Target, a PTS EIIA type-2 domain-containing protein from Gemella (possibly one domain of it): MAMKFRVFNNEKKVRLEDIYIDVARYLESNSWIFSKQIFLKDLETREELGCIKVDENFYLPHLVNNNIKENIVVRVDDFEDDVLFILIKENDKEAENKARNIVRNLLIENKRNIILKSNKKKFEEISKYV

Starting design, an 80-residue minibinder: MDEEEKEELKKKFKEPFLDFLEILFGDDDVSIPPDVSLEFLYRFLMVAYLFFVQFASEDEKKKLEEKKEQATKVYGELEQ

This is the structural model for those sequences.
């Protein structure tokens, strides 16, 4: 029951806020979060604390709370910028360690490119490649 | 700039970032990739800090905040 990796294909949205709404629906419809409304409020609250933009073309929204039912990384494809959600359950030490490794790999160019640019199948089996 | 001044500048600016990386990732063998700009590294570290502080113990939070303050001070001096 390791961390889940999924690609979400953008449905022609051009604003990050609309991406958030679509991803929230996607997560709720799969029962990976309890409430899409809480998810969106949690992202807003997190962004009030500070930056989620790692680079001019890369956003790393992330949440650690009890609305998260499944530890999951969601990569958004077909959007102008890279968007990678990291969502982990509260008090899950194994998930914490895996999230640290993912973030560490984003610092290393070739591993970052595997995470952000690989095809859907490779991303969803990412543990074989990073 | 002479070789000694170059070396001191590297120590002044890289050491706090390396300390921060080490605390954040729990790995004493972390290095700064040569192709990473200082601006990217700083923004990356701030995002990682805000993420990881959410599951850090109080002792870890204090250590993380100390390293965050050190890195921010050095980065601010570079941008001045």
């Amino acid at each position: 029951m390791a961390m889940k990796f999924r690609v979400f294909n953008n449905e022609k949205k051009v604003r990050l806020e609309d991406i958030y709404i679509d991803v929230a629906r996607y997560l709720e419809s799969n029962s990976w979060i309890f409430s899409k409304q809480i998810f969106l409020k949690d992202l807003e609250t997190r962004e009030e604390l500070g930056c989620i933009k790692v680079d001019e073309n890369f956003y790393l929204p992330h949440l650690v709370n009890n609305n998260i039912k499944e530890n999951i990384v969601v990569r958004v494809d077909d959007f102008e910028d890279d968007v990678l959600f990291i969502l982990i359950k509260e008090n899950d030490k194994e998930a914490e360690n895996k999230a640290r490794n993912i973030v560490r790999n984003l610092l290393i160019e070739n591993k970052r490119n595997i995470i952000l640019k690989s095809n859907k199948k490779k991303f969803e089996e990412i543990s074989k490649y990073v | 700039m002479d070789e000694e001044e170059k070396e001191e500048l590297k120590k002044k600016f890289k050491e706090p970032f390396l300390d921060f990386l080490e605390i954040l990732f729990g790995d004493d063998d972390v290095s700064i990739p040569p192709d990473v700009s200082l601006e990217f590294l700083y923004r990356f570290l701030m995002v990682a800090y805000l993420f990881f502080v959410q599951f850090a113990s109080e002792d870890e939070k204090k250590k993380l905040e100390e390293k965050k303050e050190q890195a921010t001070k050095v980065y601010g001096e570079l941008e001045q």

The target site combines helical residues, including Arg100, Val103 and Leu107, strand residues such as His62 and Val64, and a loop around Val54. The binder meets it mainly through helix 2, with help from helix 1 and the connecting loop. All structures and outcomes here are computed, so each verdict comes from prediction rather than experiment. Every candidate changes the template, the best binder so far, and is compared with it.

## Candidate 1

With tyrosines in place of loop Val36 and helix 2's Phe44, and tryptophans in place of Val47 and Phe51, the modelled interaction gets weaker. Trp47 adds hydrogen bonds to target Leu60 and His62, but Tyr44 loses target Val54 and Leu106, and Trp51 loses Val103. The larger rings may disturb the fit more than hydrogen bonds can repay.

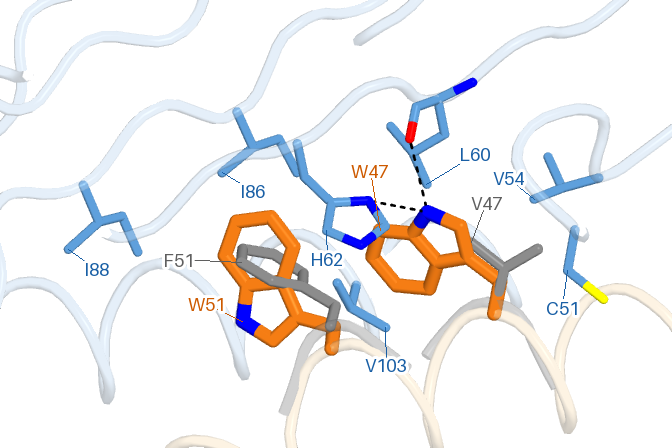
Tryptophans in place of Val47 and Phe51 near target Leu60, His62 and Ile86, with old side chains gray, new ones orange and target residues blue. Here and below, any dashes link polar atoms that lie close in one sampled model; the text follows the consensus of the predictions, so the two can differ.

## Candidate 2

Helix 1 takes alanine in place of Leu21 and glutamate in place of Ile23; helix 2 takes alanine in place of Leu50 and leucine in place of Phe51. The modelled interface deteriorates. Ala21 loses target Leu107, Ala50 only grazes the surface, and Leu51 gives up target Val64, Ala99 and Val103. Lost hydrophobic packing is the likely cost.

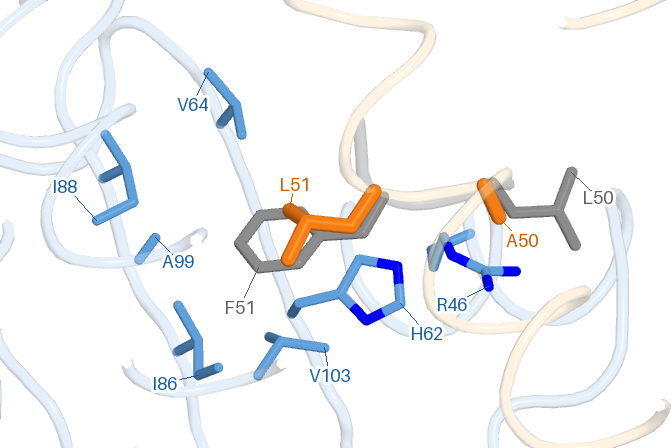
Leucine in place of Phe51 and alanine in place of Leu50, near target Arg46, His62 and Ile86.

## Candidate 3

Asparagine in place of Arg43 and isoleucine in place of Val47, both on helix 2, make the modelled interaction stronger. Arg43 only skimmed the target loop, whereas Asn43 hydrogen-bonds to the backbone of target Lys53 and Val54, a natural role for a short amide. Ile47 keeps most of valine's hydrophobic partners, and binder Asp35 gains a salt bridge with target Arg112. The credit cannot be divided, and both changes enter the template.

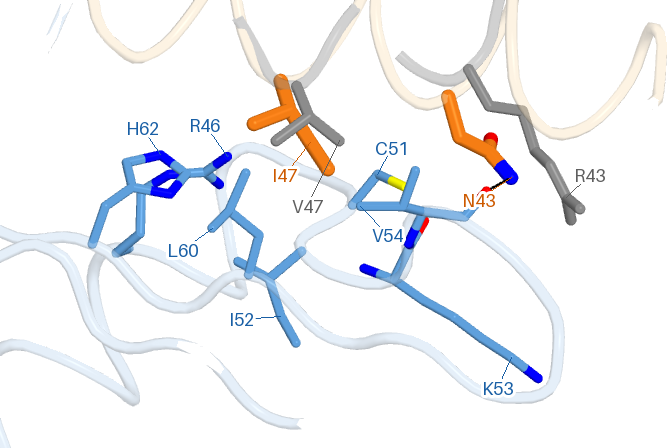
Isoleucine in place of Val47 and asparagine in place of Arg43, beside target Lys53, Val54 and Leu60.

## Candidate 4

This candidate has tyrosines in place of Asp35, Ile47 and Phe51, and glutamine in place of Val36. The modelled interface deteriorates sharply. In the loop, Tyr35 cannot keep the salt bridge to target Arg112. On helix 2, Tyr47 hydrogen-bonds to target His62, but Tyr51 retains only that histidine, perhaps because of crowding or a hydroxyl unsuited to nonpolar surroundings.

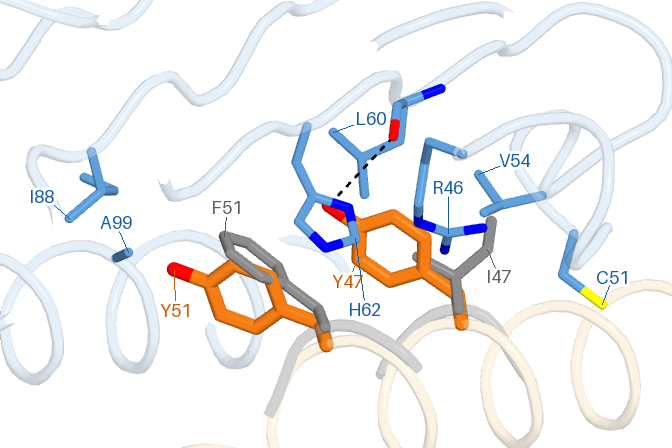
Tyrosines in place of Ile47 and Phe51, near target Leu60, His62 and Ala99.

## Candidate 5

Given lysine in place of loop Gly26 and leucine in place of helix 2's Phe55, the modelled interaction gets much weaker. Leu55 keeps phenylalanine's partners. Lys26 pairs with target Glu96 but also approaches the like-charged Arg100, and binder Asp35 loses its salt bridge. Repulsion or the loss of glycine's flexibility could be responsible.

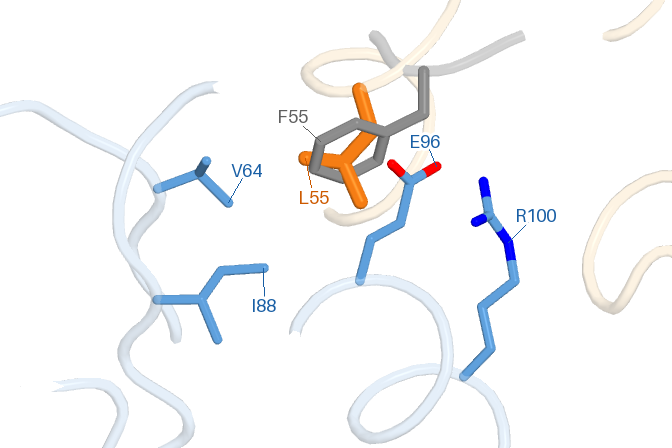
Leucine in place of Phe55, near target Val64, Ile88 and Glu96.

## Candidate 6

The loop receives tyrosine in place of Pro33 and tryptophan in place of Val36, and helix 2 valines in place of Phe44 and Ile47. The modelled interface deteriorates greatly. Trp36 gains packing around target Leu107, but binder Asp35 loses its salt bridge. Val44 drops target Val103, and Val47 drops Ile52 and Val54, suggesting that the two valines together underfill the interface.

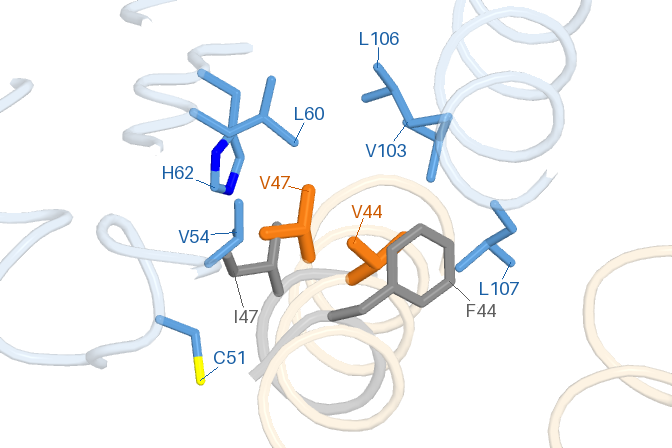
Valines in place of Ile47 and Phe44, near target Val54, Leu60 and Val103.

## Candidate 7

Valine in place of loop Ser31 and proline in place of helix 2's Gln54 leave the modelled interaction essentially unchanged. Position 31 has no lasting contact either way. Pro54 gives up glutamine's contact with target Val64, which therefore looks dispensable. The template stays.

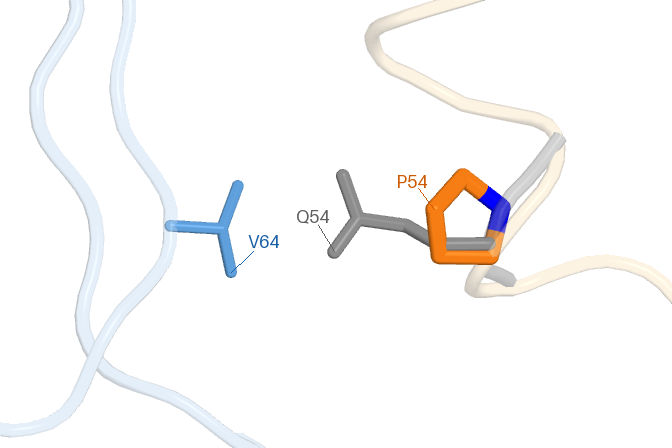
Proline in place of Gln54, near target Val64.

## Candidate 8

With tryptophan in place of Gln54 and arginine in place of Phe55 on helix 2, the modelled interaction becomes far weaker. Trp54 merely keeps target Val64. Arg55 forms a salt bridge with target Glu96 but abandons Val64 and Ile88, and an exposed charge pair may be a poor trade for that hydrophobic cover.

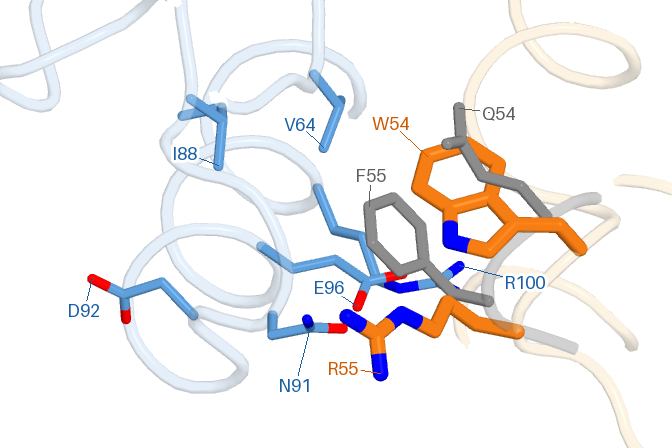
Arginine in place of Phe55 and tryptophan in place of Gln54, near target Val64, Ile88 and Glu96.

## Candidate 9

The changes are isoleucines in place of Leu24 and Leu50, tryptophan in place of Phe25, and glutamate in place of Asn43. The modelled interface deteriorates markedly. On helix 1, Trp25 loses target Val103 while reaching Leu107. On helix 2, Glu43 forfeits the hydrogen bonds to the target loop, plausibly because its carboxylate cannot donate to backbone carbonyls. Binder Asp35 also loses its salt bridge.

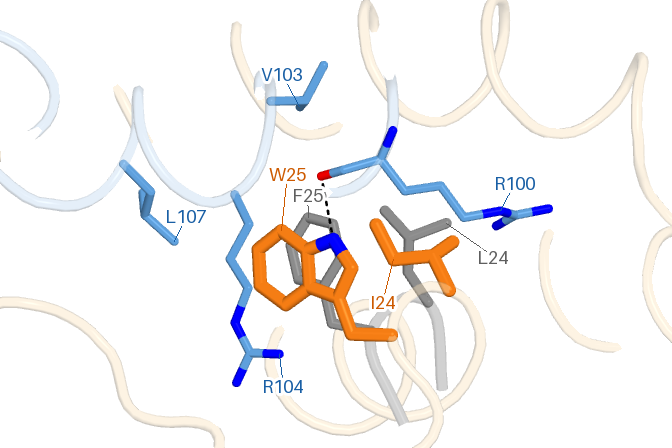
Tryptophan in place of Phe25 and isoleucine in place of Leu24, near target Arg100, Val103 and Arg104.

## Candidate 10

After serine goes in place of helix 1's Lys10 and glycine in place of loop Asp29, the modelled interface holds about level. Position 10 makes no stable contact, and Asp29 only brushed target Arg104, so little is given up. Neither change is kept.

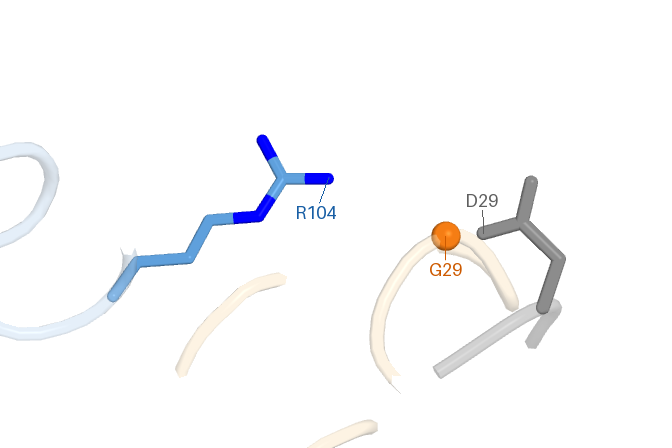
Glycine in place of Asp29, near target Arg104.

## Candidate 11

Leucines in place of Phe25 and Phe51, with tyrosines in place of Ser37 and Phe40, make the modelled interaction much weaker. The binder cannot be placed reliably, so its new contacts are unknown. In the template, Phe25 and Phe51 both meet target Val103, from different helices, and shrinking both may remove too much support.

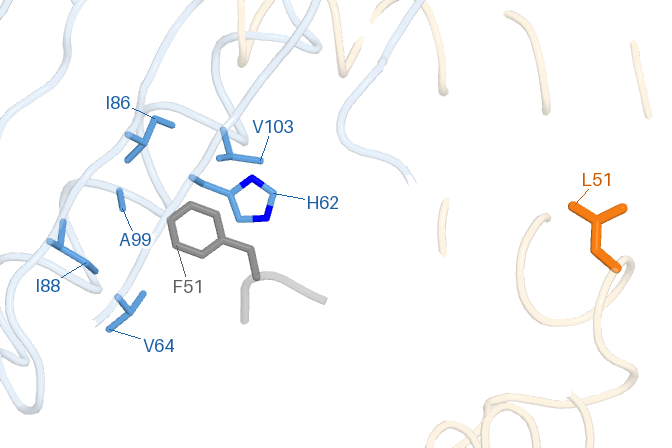
Leucine in place of Phe51, overlaid on the template's pose near target His62, Ile86 and Val103.

## Candidate 12

Helix 1 gets glycine in place of Phe25, while helix 2 gets lysine in place of Glu39, methionine in place of Phe40 and histidine in place of Leu50. The modelled interface deteriorates substantially. Met40 keeps target Val54 and Asp55, but His50 hardly reaches the surface. Gly25 offers only a backbone hydrogen bond where a ring covered target Arg100, Val103 and Arg104, probably a major loss.

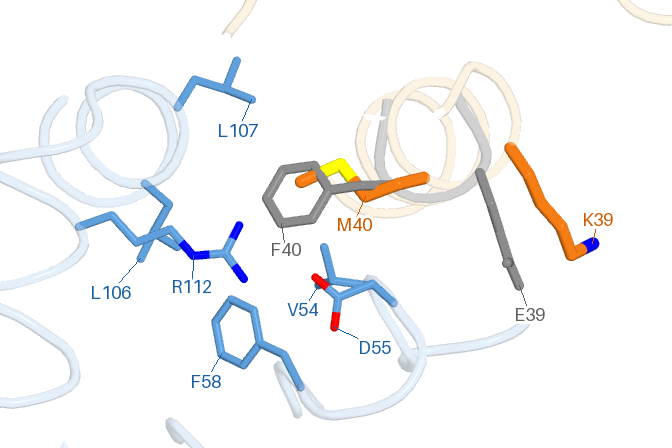
Methionine in place of Phe40 and lysine in place of Glu39, near target Val54 and Asp55.

## Candidate 13

With methionines in place of Phe52 and Gln54 on helix 2, the modelled interaction gets far weaker. Met54 preserves the contact with target Val64, while Met52 keeps target Arg100 but loses Ala99 and Val103. A flexible chain seems unable to replace the flat ring against this target helix.

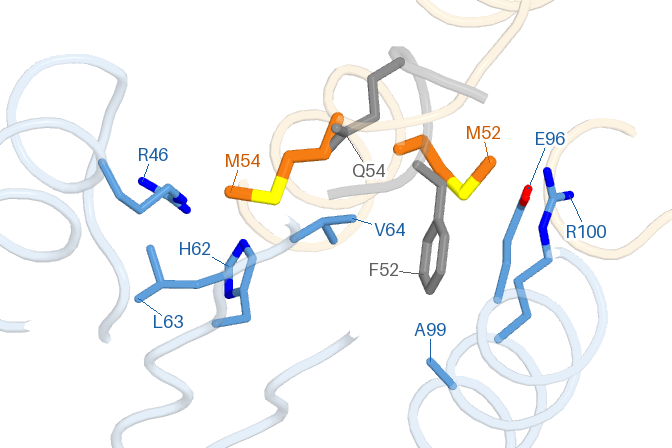
Methionines in place of Phe52 and Gln54, near target Val64, Ala99 and Arg100.

## Candidate 14

Helix 2 takes leucines in place of Phe44 and Phe55 and proline in place of Gln54, and helix 3 takes glutamate in place of Gln70. The modelled interface improves. Leu44 keeps target Val103 and Leu107, Leu55 keeps Val64 and Glu96, and Pro54 and Glu70 make no lasting contact. Binder Met46 now packs against target Cys51. Smaller side chains may let the helix settle, though the contacts offer no clear explanation. Leucine 55 is evidently tolerable here, which casts suspicion on Lys26 in candidate 5. All four changes join the template.

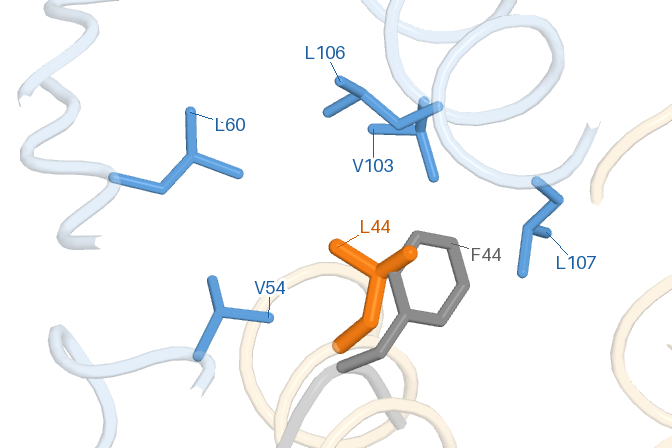
Leucine in place of Phe44, near target Val103 and Leu107.

## Candidate 15

The loop gets tryptophan in place of Pro33 and tyrosine in place of Asp35, and helix 2 gets leucine in place of Phe40 and isoleucine in place of Met46. The modelled interaction becomes much weaker, with no dependable binding position predicted. The old residues touched target Leu107, Arg112, Phe58 and Cys51, respectively. Disturbing them together may loosen this flank, but no single cause can be identified.

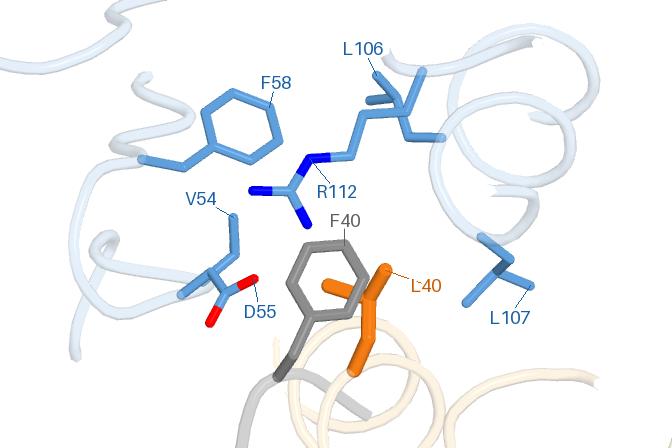
Leucine in place of Phe40, near target Val54, Phe58 and Arg112.

## Candidate 16

With glutamine in place of Leu24, lysine in place of Glu39, isoleucine in place of Leu41 and aspartate in place of Glu60, the modelled interface deteriorates heavily. On helix 2, Lys39 turns a repulsion with target Glu56 into a salt bridge, and Ile41 loses only a glancing contact. However, target Arg100 loses its packing and backbone hydrogen bond with helix 1's Leu24, and the shorter Asp60 on helix 3 no longer pairs with it. Those losses probably outweigh the gain.

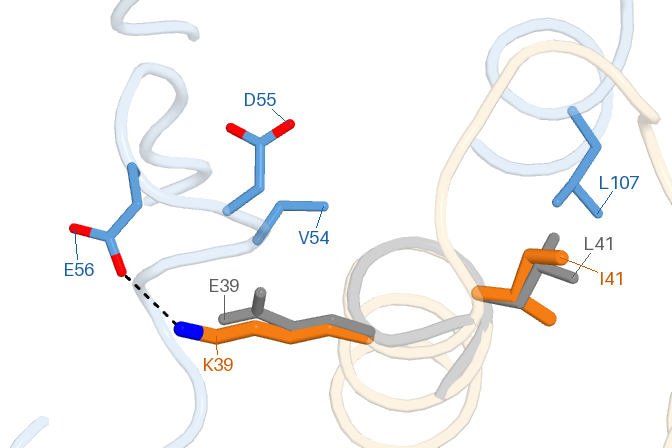
Lysine in place of Glu39 and isoleucine in place of Leu41, near target Glu56 and Leu107.

## The resulting design

Candidate 14 is the best overall: MDEEEKEELKKKFKEPFLDFLEILFGDDDVSIPPDVSLEFLYNLLMIAYLFFVPLASEDEKKKLEEKKEEATKVYGELEQ

It carries Asn43, Leu44, Ile47, Pro54, Leu55 and Glu70. Its interface is confidently predicted, and its modelled interaction is far stronger than the starting design's.

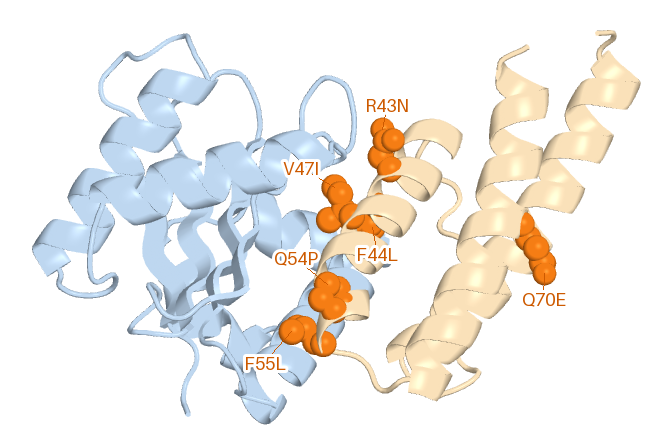
The final complex, with the target pale blue, the binder pale orange and side chains that differ from the start as orange spheres.

## What the target wants

The predictions favor a closely fitted hydrophobic core, although changes came in groups and individual preferences remain inferences. Binder phenylalanines at 25, 51 and 52 cover the target helix from Ala99 to Leu107 and the strands around His62 and Ile86. Medium aliphatic side chains suit 44, 47 and 55, with Leu21, Leu24, Phe40 and Leu50 completing the packing.

Around that core, the predictions favor a short amide at binder position 43 for the target loop's backbone, and acids at 35 and 60 for target Arg112 and Arg100. Positions 10, 29, 31 and 54 appear more tolerant. They disfavor large aromatics at 47, lysine at 26, shrinking the three core phenylalanines, and trading hydrophobic packing for a new hydrogen bond or salt bridge.